Interviewer: The target is the carrier domain of the highly reducing polyketide synthase Dhc3 from Alternaria cinerariae: EAVSIITDALVHKTAEILLMPVSEVDPSRPMYRYGVDSLVALEVRNWIARELQANMALLEILTAVPMREFAEKIAEKS

The starting antibody Fv, numbered sequentially along each chain, is: VH: QVQLVQSGAEVKKPGASVKVSCETSGYTFSRYAISWVRQAPGHGLEWMGWINVRSGLTNYAQKLQGRVTMTTDTSTSTAYMELRSLRSDDTAVYYCARGEPGRSYAAYWGQGTLVTVSS VL: DIQMTQSPSSVSASVGDRVTITCRASQGILNLLAWFQHKPGKAPKLLIYAADNLESGVPSRFSGSGSGTDFTLTISSLQPEDFATYYCQQRHSLSFTFGQGTRLEIK

Backbone model:
Amino acid sequence: EAVSIITDALVHKTAEILLMPVSEVDPSRPMYRYGVDSLVALEVRNWIARELQANMALLEILTAVPMREFAEKIAEKS
Amino acid sequence: QVQLVQSGAEVKKPGASVKVSCETSGYTFSRYAISWVRQAPGHGLEWMGWINVRSGLTNYAQKLQGRVTMTTDTSTSTAYMELRSLRSDDTAVYYCARGEPGRSYAAYWGQGTLVTVSS
Amino acid sequence: DIQMTQSPSSVSASVGDRVTITCRASQGILNLLAWFQHKPGKAPKLLIYAADNLESGVPSRFSGSGSGTDFTLTISSLQPEDFATYYCQQRHSLSFTFGQGTRLEIK
């Protein structure tokens, strides 16, 4: 339940940052597959800390496997 | 049409400072980071740093720490790079660049600013 | 800092040739690599982003491949306007280091 909400938030944030339709963001894929580099990942990390109250290392965001699995880790840390 | 227009060439003495401007147009300035890259004669491209316009966060190349400051002025959509305590090996063409939407890969570049440091 | 090593340092080739330039990272960088073309007196030009994505407006004779530590830029049929210096750049760390460059010269 919390994981589903966080997954949806990640999908929407990814779509916003990449300026692409939400329907084209596949939560079963990692963010770097969409061209998210370390600078964009830093922006995502800061957003997660501010809005989801979880402190993630930058490398965790860059190497995150499916967004759904990453959402599980965020939920554990919030 | 995205444009990055840089200030003109500068000639400086060792120990001085230089501030290069990069005036942007054709897009929403605050949505994109600005990177600075230089190339000394006979050398390759050297990344200097970036500034995230939205957050103001910066990151600088280790060798330039303490000598470089990158800033922005959102009212004029202009980025600035200031390099202090100039040395002769700072002679280079300085470029500003902007990434693609959501990807900070440098797709758009200014025309370059030659800075010559000589006694 | 992640070091990016290009080979060869220079290559001499003729129009119509296939040219391959490699870039090796000192540690894994996923696919977070860009290729740039740089000609004297001009700004660098982005060719490839995220290892294998062709930037808009770049001719299809340019292609990129690789992941992890080993990356390749290929020009399938060299044109007169392709004589330039080529640079890779990693974007895995927040310090976006370039390779030392590969000069592509006319034979």

All structures and outcomes here are a model's predictions, plausible but never measured.

What does light R91Y do?

Designer: It makes a poorer predicted binder, so the starting design stays the baseline. Light Arg91, in CDR-L3, forms a salt bridge with target Asp37 and hydrogen bonds with target Ser38. Tyrosine still lies against Asp37 and keeps a backbone hydrogen bond to Ser38, but loses the backbone-to-backbone bond and the salt bridge. The missing positive charge beside the aspartate probably matters.

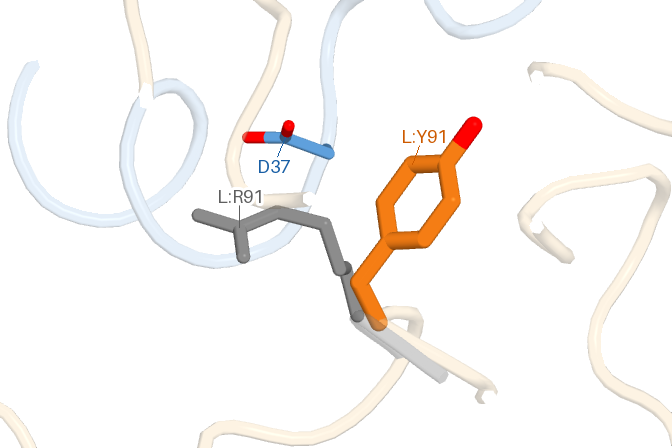
Light R91Y beside target Asp37, with the old side chain gray, the new one orange and target residues blue. The close-ups each come from a single predicted structure, whose polar contacts are dashed; only those that persist from model to model count as bonds in the text.

Interviewer: What about heavy S104T + light H92L?

Designer: That design is superior by the score and becomes the baseline. In CDR-H3, heavy Thr104 keeps serine's hydrogen bond to target Asp37 and its contact with target Leu39, and adds a backbone hydrogen bond to Asp37. Light Leu92 bonds to target Ser38 through its backbone, just as histidine does. Threonine's branching may steady the loop while preserving the hydroxyl, but either substitution could be responsible.

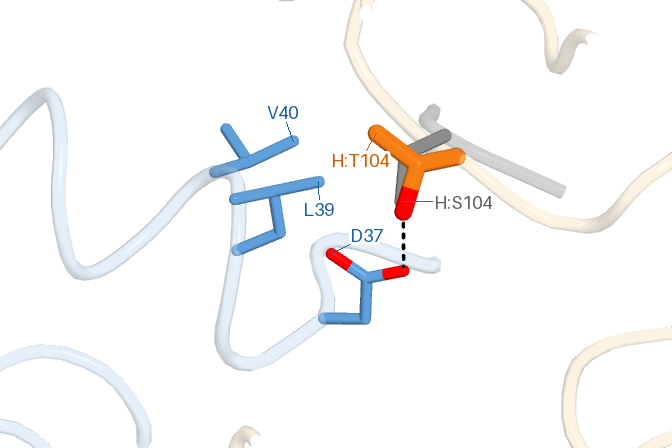
Heavy S104T with target Asp37, Leu39 and Val40.

Interviewer: How does heavy T104K + light N31Y compare?

Designer: It is inferior by the score, and neither is kept. Heavy Lys104 has no stable contact with the target, giving up threonine's hold on Asp37 and Leu39. Light Tyr31, in CDR-L1, rests against target Tyr32 as asparagine does. A new salt bridge between light Asp52 and target Arg33 evidently does not compensate. I suspect the lysine, though this pair cannot establish that.

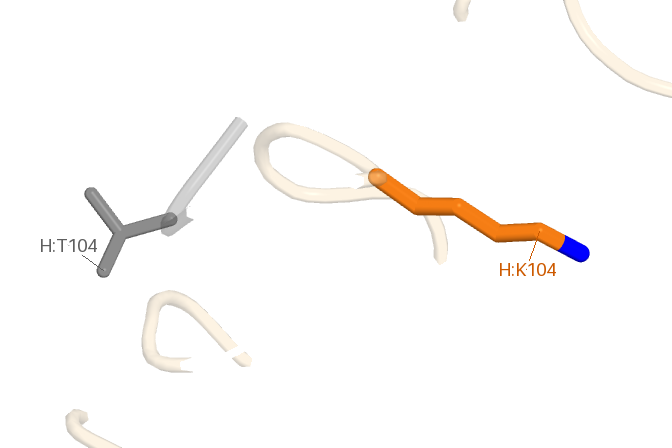
Heavy T104K, with the old binder laid onto the new pose and no target residue near enough to draw.

Interviewer: And heavy T104V + light L32N?

Designer: The result is a far poorer predicted binder, and the baseline stands. The model cannot place the antibody confidently, so I can only reason from the old contacts. Valine has threonine's shape without the hydroxyl that can bond to target Asp37. Asparagine puts a polar group where light Leu32 nestles against target Asp37 and Leu62. Either change could be costly.

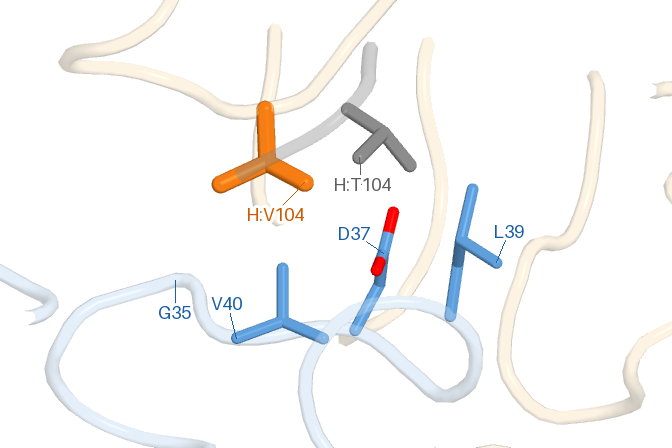
Heavy T104V laid onto the earlier design's pose, with target Gly35, Asp37, Leu39 and Val40.

Interviewer: What happens with heavy G102T + light L30I?

Designer: It is about level by the score, so the baseline is unchanged. Heavy Gly102 only grazes the target, whereas threonine reaches target Leu18. Light Ile30 keeps leucine's contact with target Tyr32 and trades Thr63 for Leu59. Both changes may be neutral, or they may offset each other.

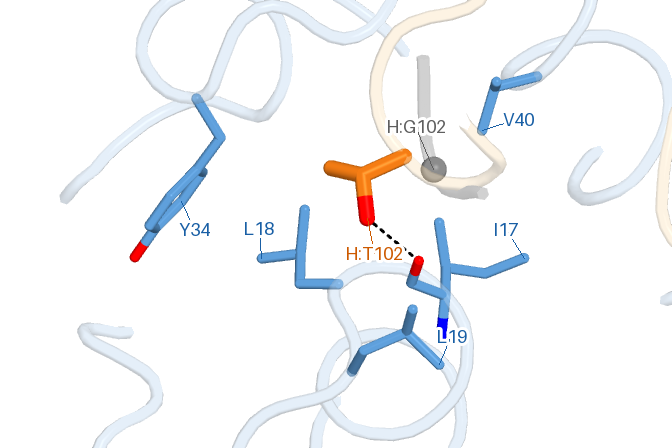
Heavy G102T with target Ile17, Leu18, Leu19, Tyr34 and Val40.

Interviewer: And heavy G102P alone?

Designer: This one is a better predicted binder and is carried forward. The proline ring sits against target Leu18 and Leu19, giving those hydrophobic side chains a nonpolar partner that glycine cannot supply. Proline also restricts the backbone, which may help hold CDR-H3 in a suitable shape. The gain comes even though heavy Pro101 slips away from Leu19 and heavy Thr104 loses its backbone hydrogen bond to target Asp37.

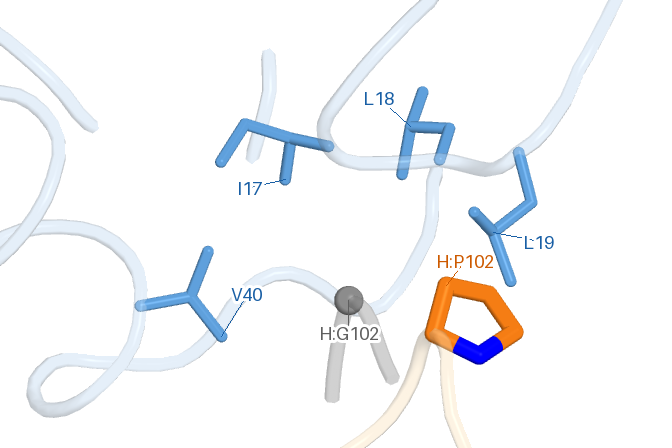
Heavy G102P with target Ile17, Leu18, Leu19 and Val40.

Interviewer: Where does light L94E + F96W land?

Designer: Far below the baseline by the score, so both are dropped. Light Leu94 in CDR-L3 touches target Ser38, Leu42 and Leu58, while glutamate retains only Leu42 and brings a charge into a greasy patch. Light Trp96 keeps phenylalanine's contact with target Leu39, reaches Asp37 and hydrogen bonds to Ser38, but light Leu92 loses its own bond to Ser38. The misplaced charge is a plausible cause, as is tryptophan's bulk.

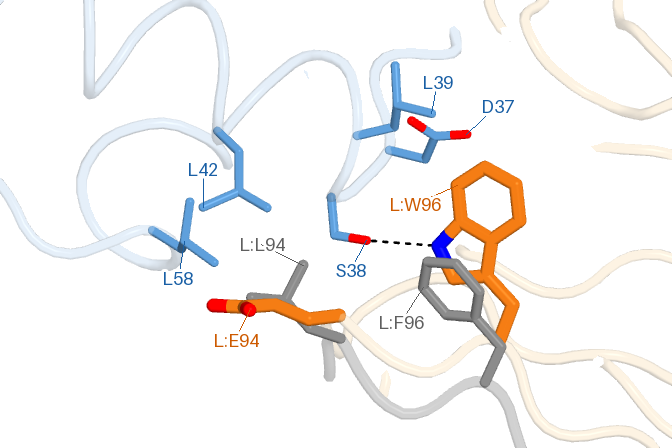
Light L94E + F96W with target Asp37, Ser38, Leu39, Leu42 and Leu58.

Interviewer: What comes of heavy P101L + P102L?

Designer: A much poorer predicted binder, which is not kept. Heavy Leu101 makes fuller contact with target Leu19 than proline does, and heavy Leu102 still meets target Leu18 and Leu19. The contacts therefore don't explain the drop. Removing both prolines may leave CDR-H3 too flexible, but that is an inference.

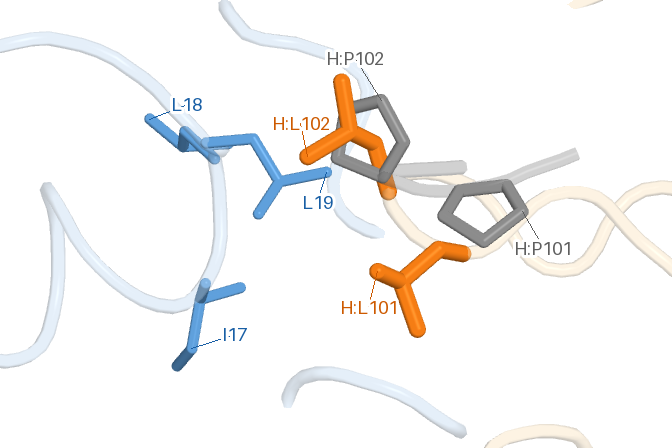
Heavy P101L + P102L with target Ile17, Leu18 and Leu19.

Interviewer: What does heavy T104K do by itself?

Designer: It is inferior by the score, and threonine stays. Lysine again finds no lasting partner, losing the hydrogen bond to target Asp37 and the contact with target Leu39. Here the cost belongs to this substitution alone. Although a positive charge near an aspartate sounds attractive, the site seems to suit a short hydroxyl side chain, and lysine is probably too long.

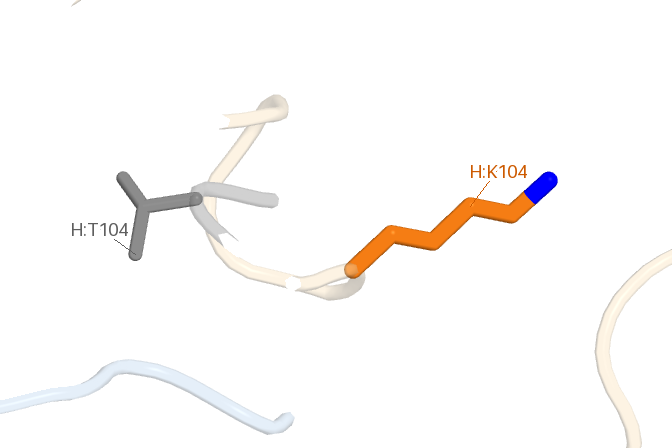
Heavy T104K, shown with the old binder laid onto the new pose, where no target residue is close enough to appear.

Interviewer: How about light R91K + L94Y?

Designer: By the score it is greatly inferior, and the baseline holds. No reliable pose emerges. Lysine keeps the charge of light Arg91 but lacks the flat guanidinium group that pairs well with a carboxylate like that of target Asp37. Tyrosine may be too large for the place light Leu94 occupies beside target Leu42 and Leu58. I cannot separate the two effects.

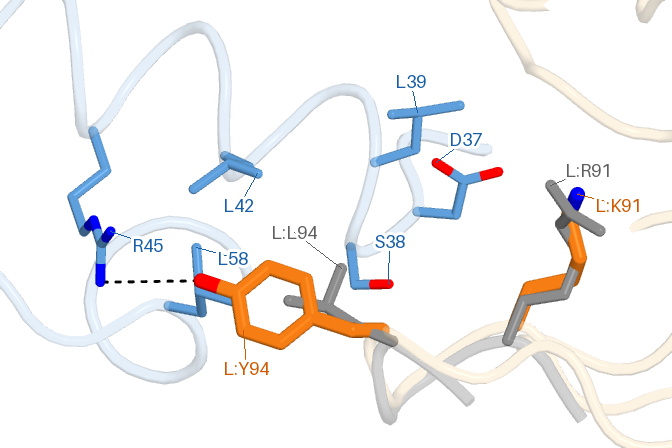
Light R91K + L94Y with target Asp37, Ser38, Leu39, Leu42, Arg45 and Leu58.

Interviewer: And light F96S?

Designer: That single substitution gives a far poorer predicted binder and is discarded. Light Phe96 presses against target Leu39, whereas the small, polar serine makes no persistent contact. The ring likely forms part of the hydrophobic pocket around that leucine. This position also typically lies where the heavy and light chains meet, so it may support the shape of the binding site.

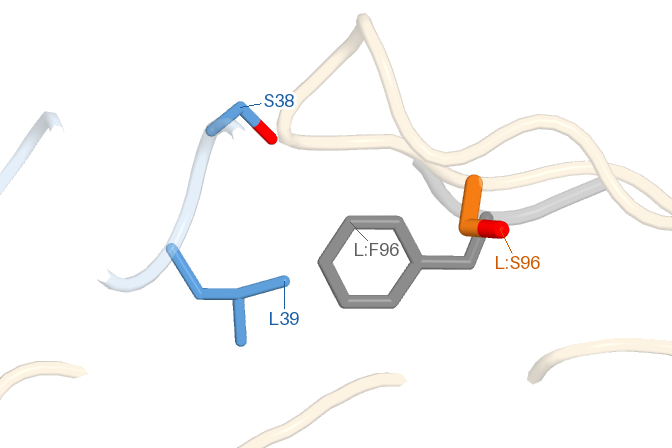
Light F96S with target Ser38 and Leu39.

Interviewer: What is the effect of light L30E + S93E?

Designer: The design is far inferior by the score, so neither carries forward. Its pose is too uncertain to read new contacts from. In the baseline, light Leu30 leans on target Tyr32 and Thr63, and the backbone of light Ser93 bonds to target Ser38. Glutamates would sacrifice a hydrophobic side chain and add negative charge near target Asp37, either of which might unsettle the interface.

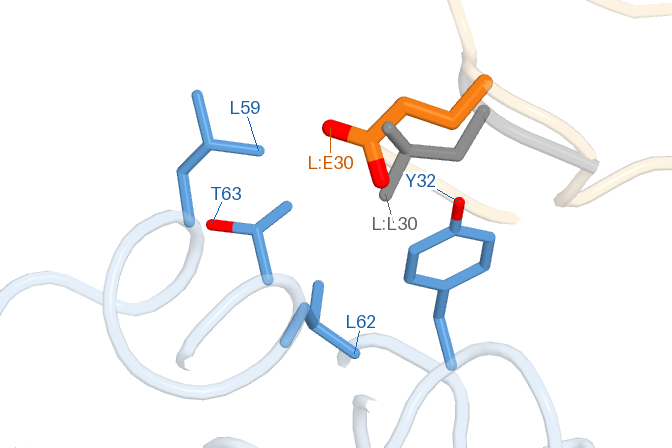
Light L30E laid onto the earlier design's pose, with target Tyr32, Leu59, Leu62 and Thr63.

Interviewer: How does heavy Y105R + light L32M fare?

Designer: It is a much poorer predicted binder, leaving the baseline as it is. Heavy Tyr105 only brushes target Gly35, and arginine settles on nothing in the target. Light Met32 keeps leucine's contacts with target Asp37 and Leu62 and adds target Tyr32. However, heavy Glu100 now sits close to Asp37, bringing like charges together. That repulsion may contribute, and the tyrosine may be helping to organize CDR-H3.

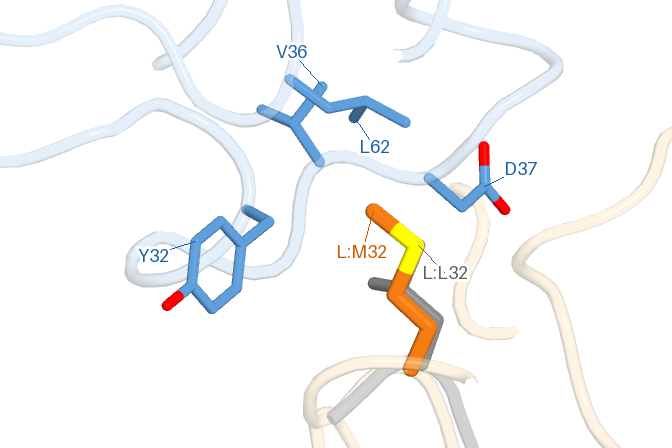
Light L32M with target Tyr32, Val36, Asp37 and Leu62.

Interviewer: What about heavy R54E + L57F?

Designer: This pair in CDR-H2 is inferior by the score and is not adopted. Heavy Phe57 meets target Leu42 more fully than leucine does, and neither arginine nor glutamate at heavy 54 has a consistent target contact, so direct contacts offer no explanation. Arg54 does pair with target Glu43 in the starting design, which suggests that a glutamate there could face repulsion.

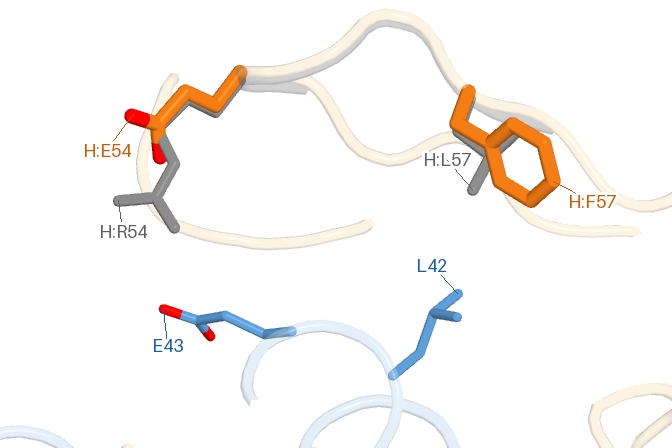
Heavy R54E + L57F with target Leu42 and Glu43.

Interviewer: And heavy Y32S + P101W?

Designer: It is a better predicted binder and becomes the baseline. Where heavy Pro101 scarcely reaches target Leu19, tryptophan spreads across target Leu19, Val40 and Glu43 and hydrogen bonds to the backbone of Ile17. Indole suits such a site, offering both a broad nonpolar face and a hydrogen bond donor. Heavy Ser32, in CDR-H1, gives up tyrosine's faint contact with Ile17 and may make room for the ring. Heavy Arg31 also gains a salt bridge with target Glu16, while light Ser93 loses its bond to target Ser38. The credit goes to the pair, since neither substitution appears alone.

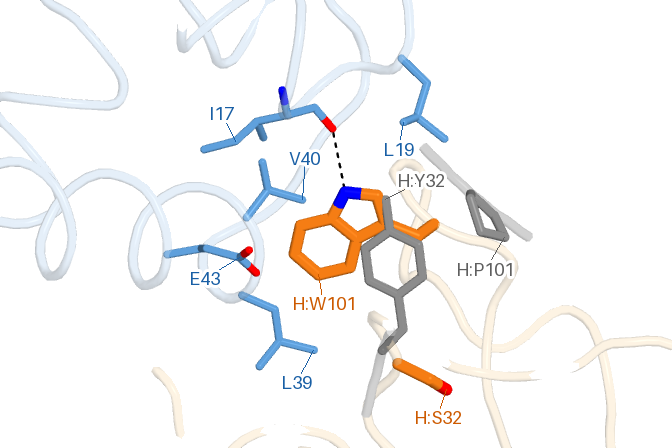
Heavy Y32S + P101W with target Ile17, Leu19, Leu39, Val40 and Glu43.

Interviewer: Which design is best overall?

Designer: That last one, which carries heavy Y32S + P101W + G102P + S104T and light H92L. It is a far better predicted binder than the start, with a confidently modelled interface. Its sequence is: VH: QVQLVQSGAEVKKPGASVKVSCETSGYTFSRSAISWVRQAPGHGLEWMGWINVRSGLTNYAQKLQGRVTMTTDTSTSTAYMELRSLRSDDTAVYYCARGEWPRTYAAYWGQGTLVTVSS VL: DIQMTQSPSSVSASVGDRVTITCRASQGILNLLAWFQHKPGKAPKLLIYAADNLESGVPSRFSGSGSGTDFTLTISSLQPEDFATYYCQQRLSLSFTFGQGTRLEIK

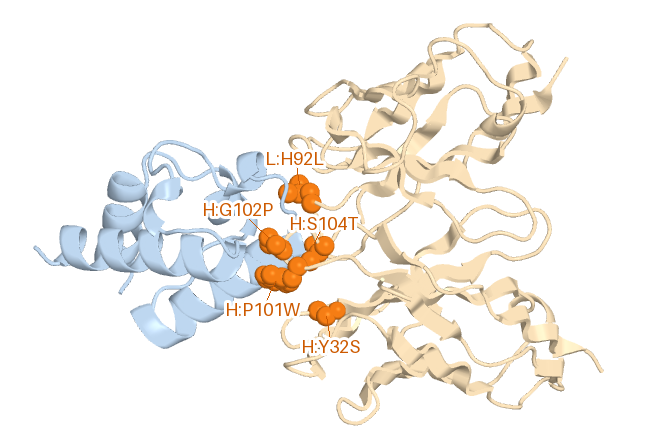
The final complex, with the target pale blue, the binder pale orange and side chains that differ from the start as orange spheres.

Interviewer: What does this target want from a binder?

Designer: The predictions favor polar partners for target Asp37 and Ser38, with hydrophobic side chains around them. For Asp37, that means arginine at light 91 and a short hydroxyl side chain at heavy 104, while the CDR-L3 backbone holds Ser38. Target Leu39 is enclosed by light Phe96, light Leu94 and heavy Trp50, with the latter two also covering target Leu42. Light Leu30 supplies a nonpolar partner for target Tyr32 and Leu59.

Near target Leu18 and Leu19, the predictions favor proline at heavy 102 and tryptophan at heavy 101, the latter together with serine at heavy 32. Heavy Arg31 complements target Glu16 and Glu43.

They disfavor lysine at heavy 104, tyrosine at light 91 and serine at light 96. Less certainly, because the evidence comes from paired substitutions, they argue against adding glutamates along this interface and against replacing both CDR-H3 prolines with leucine.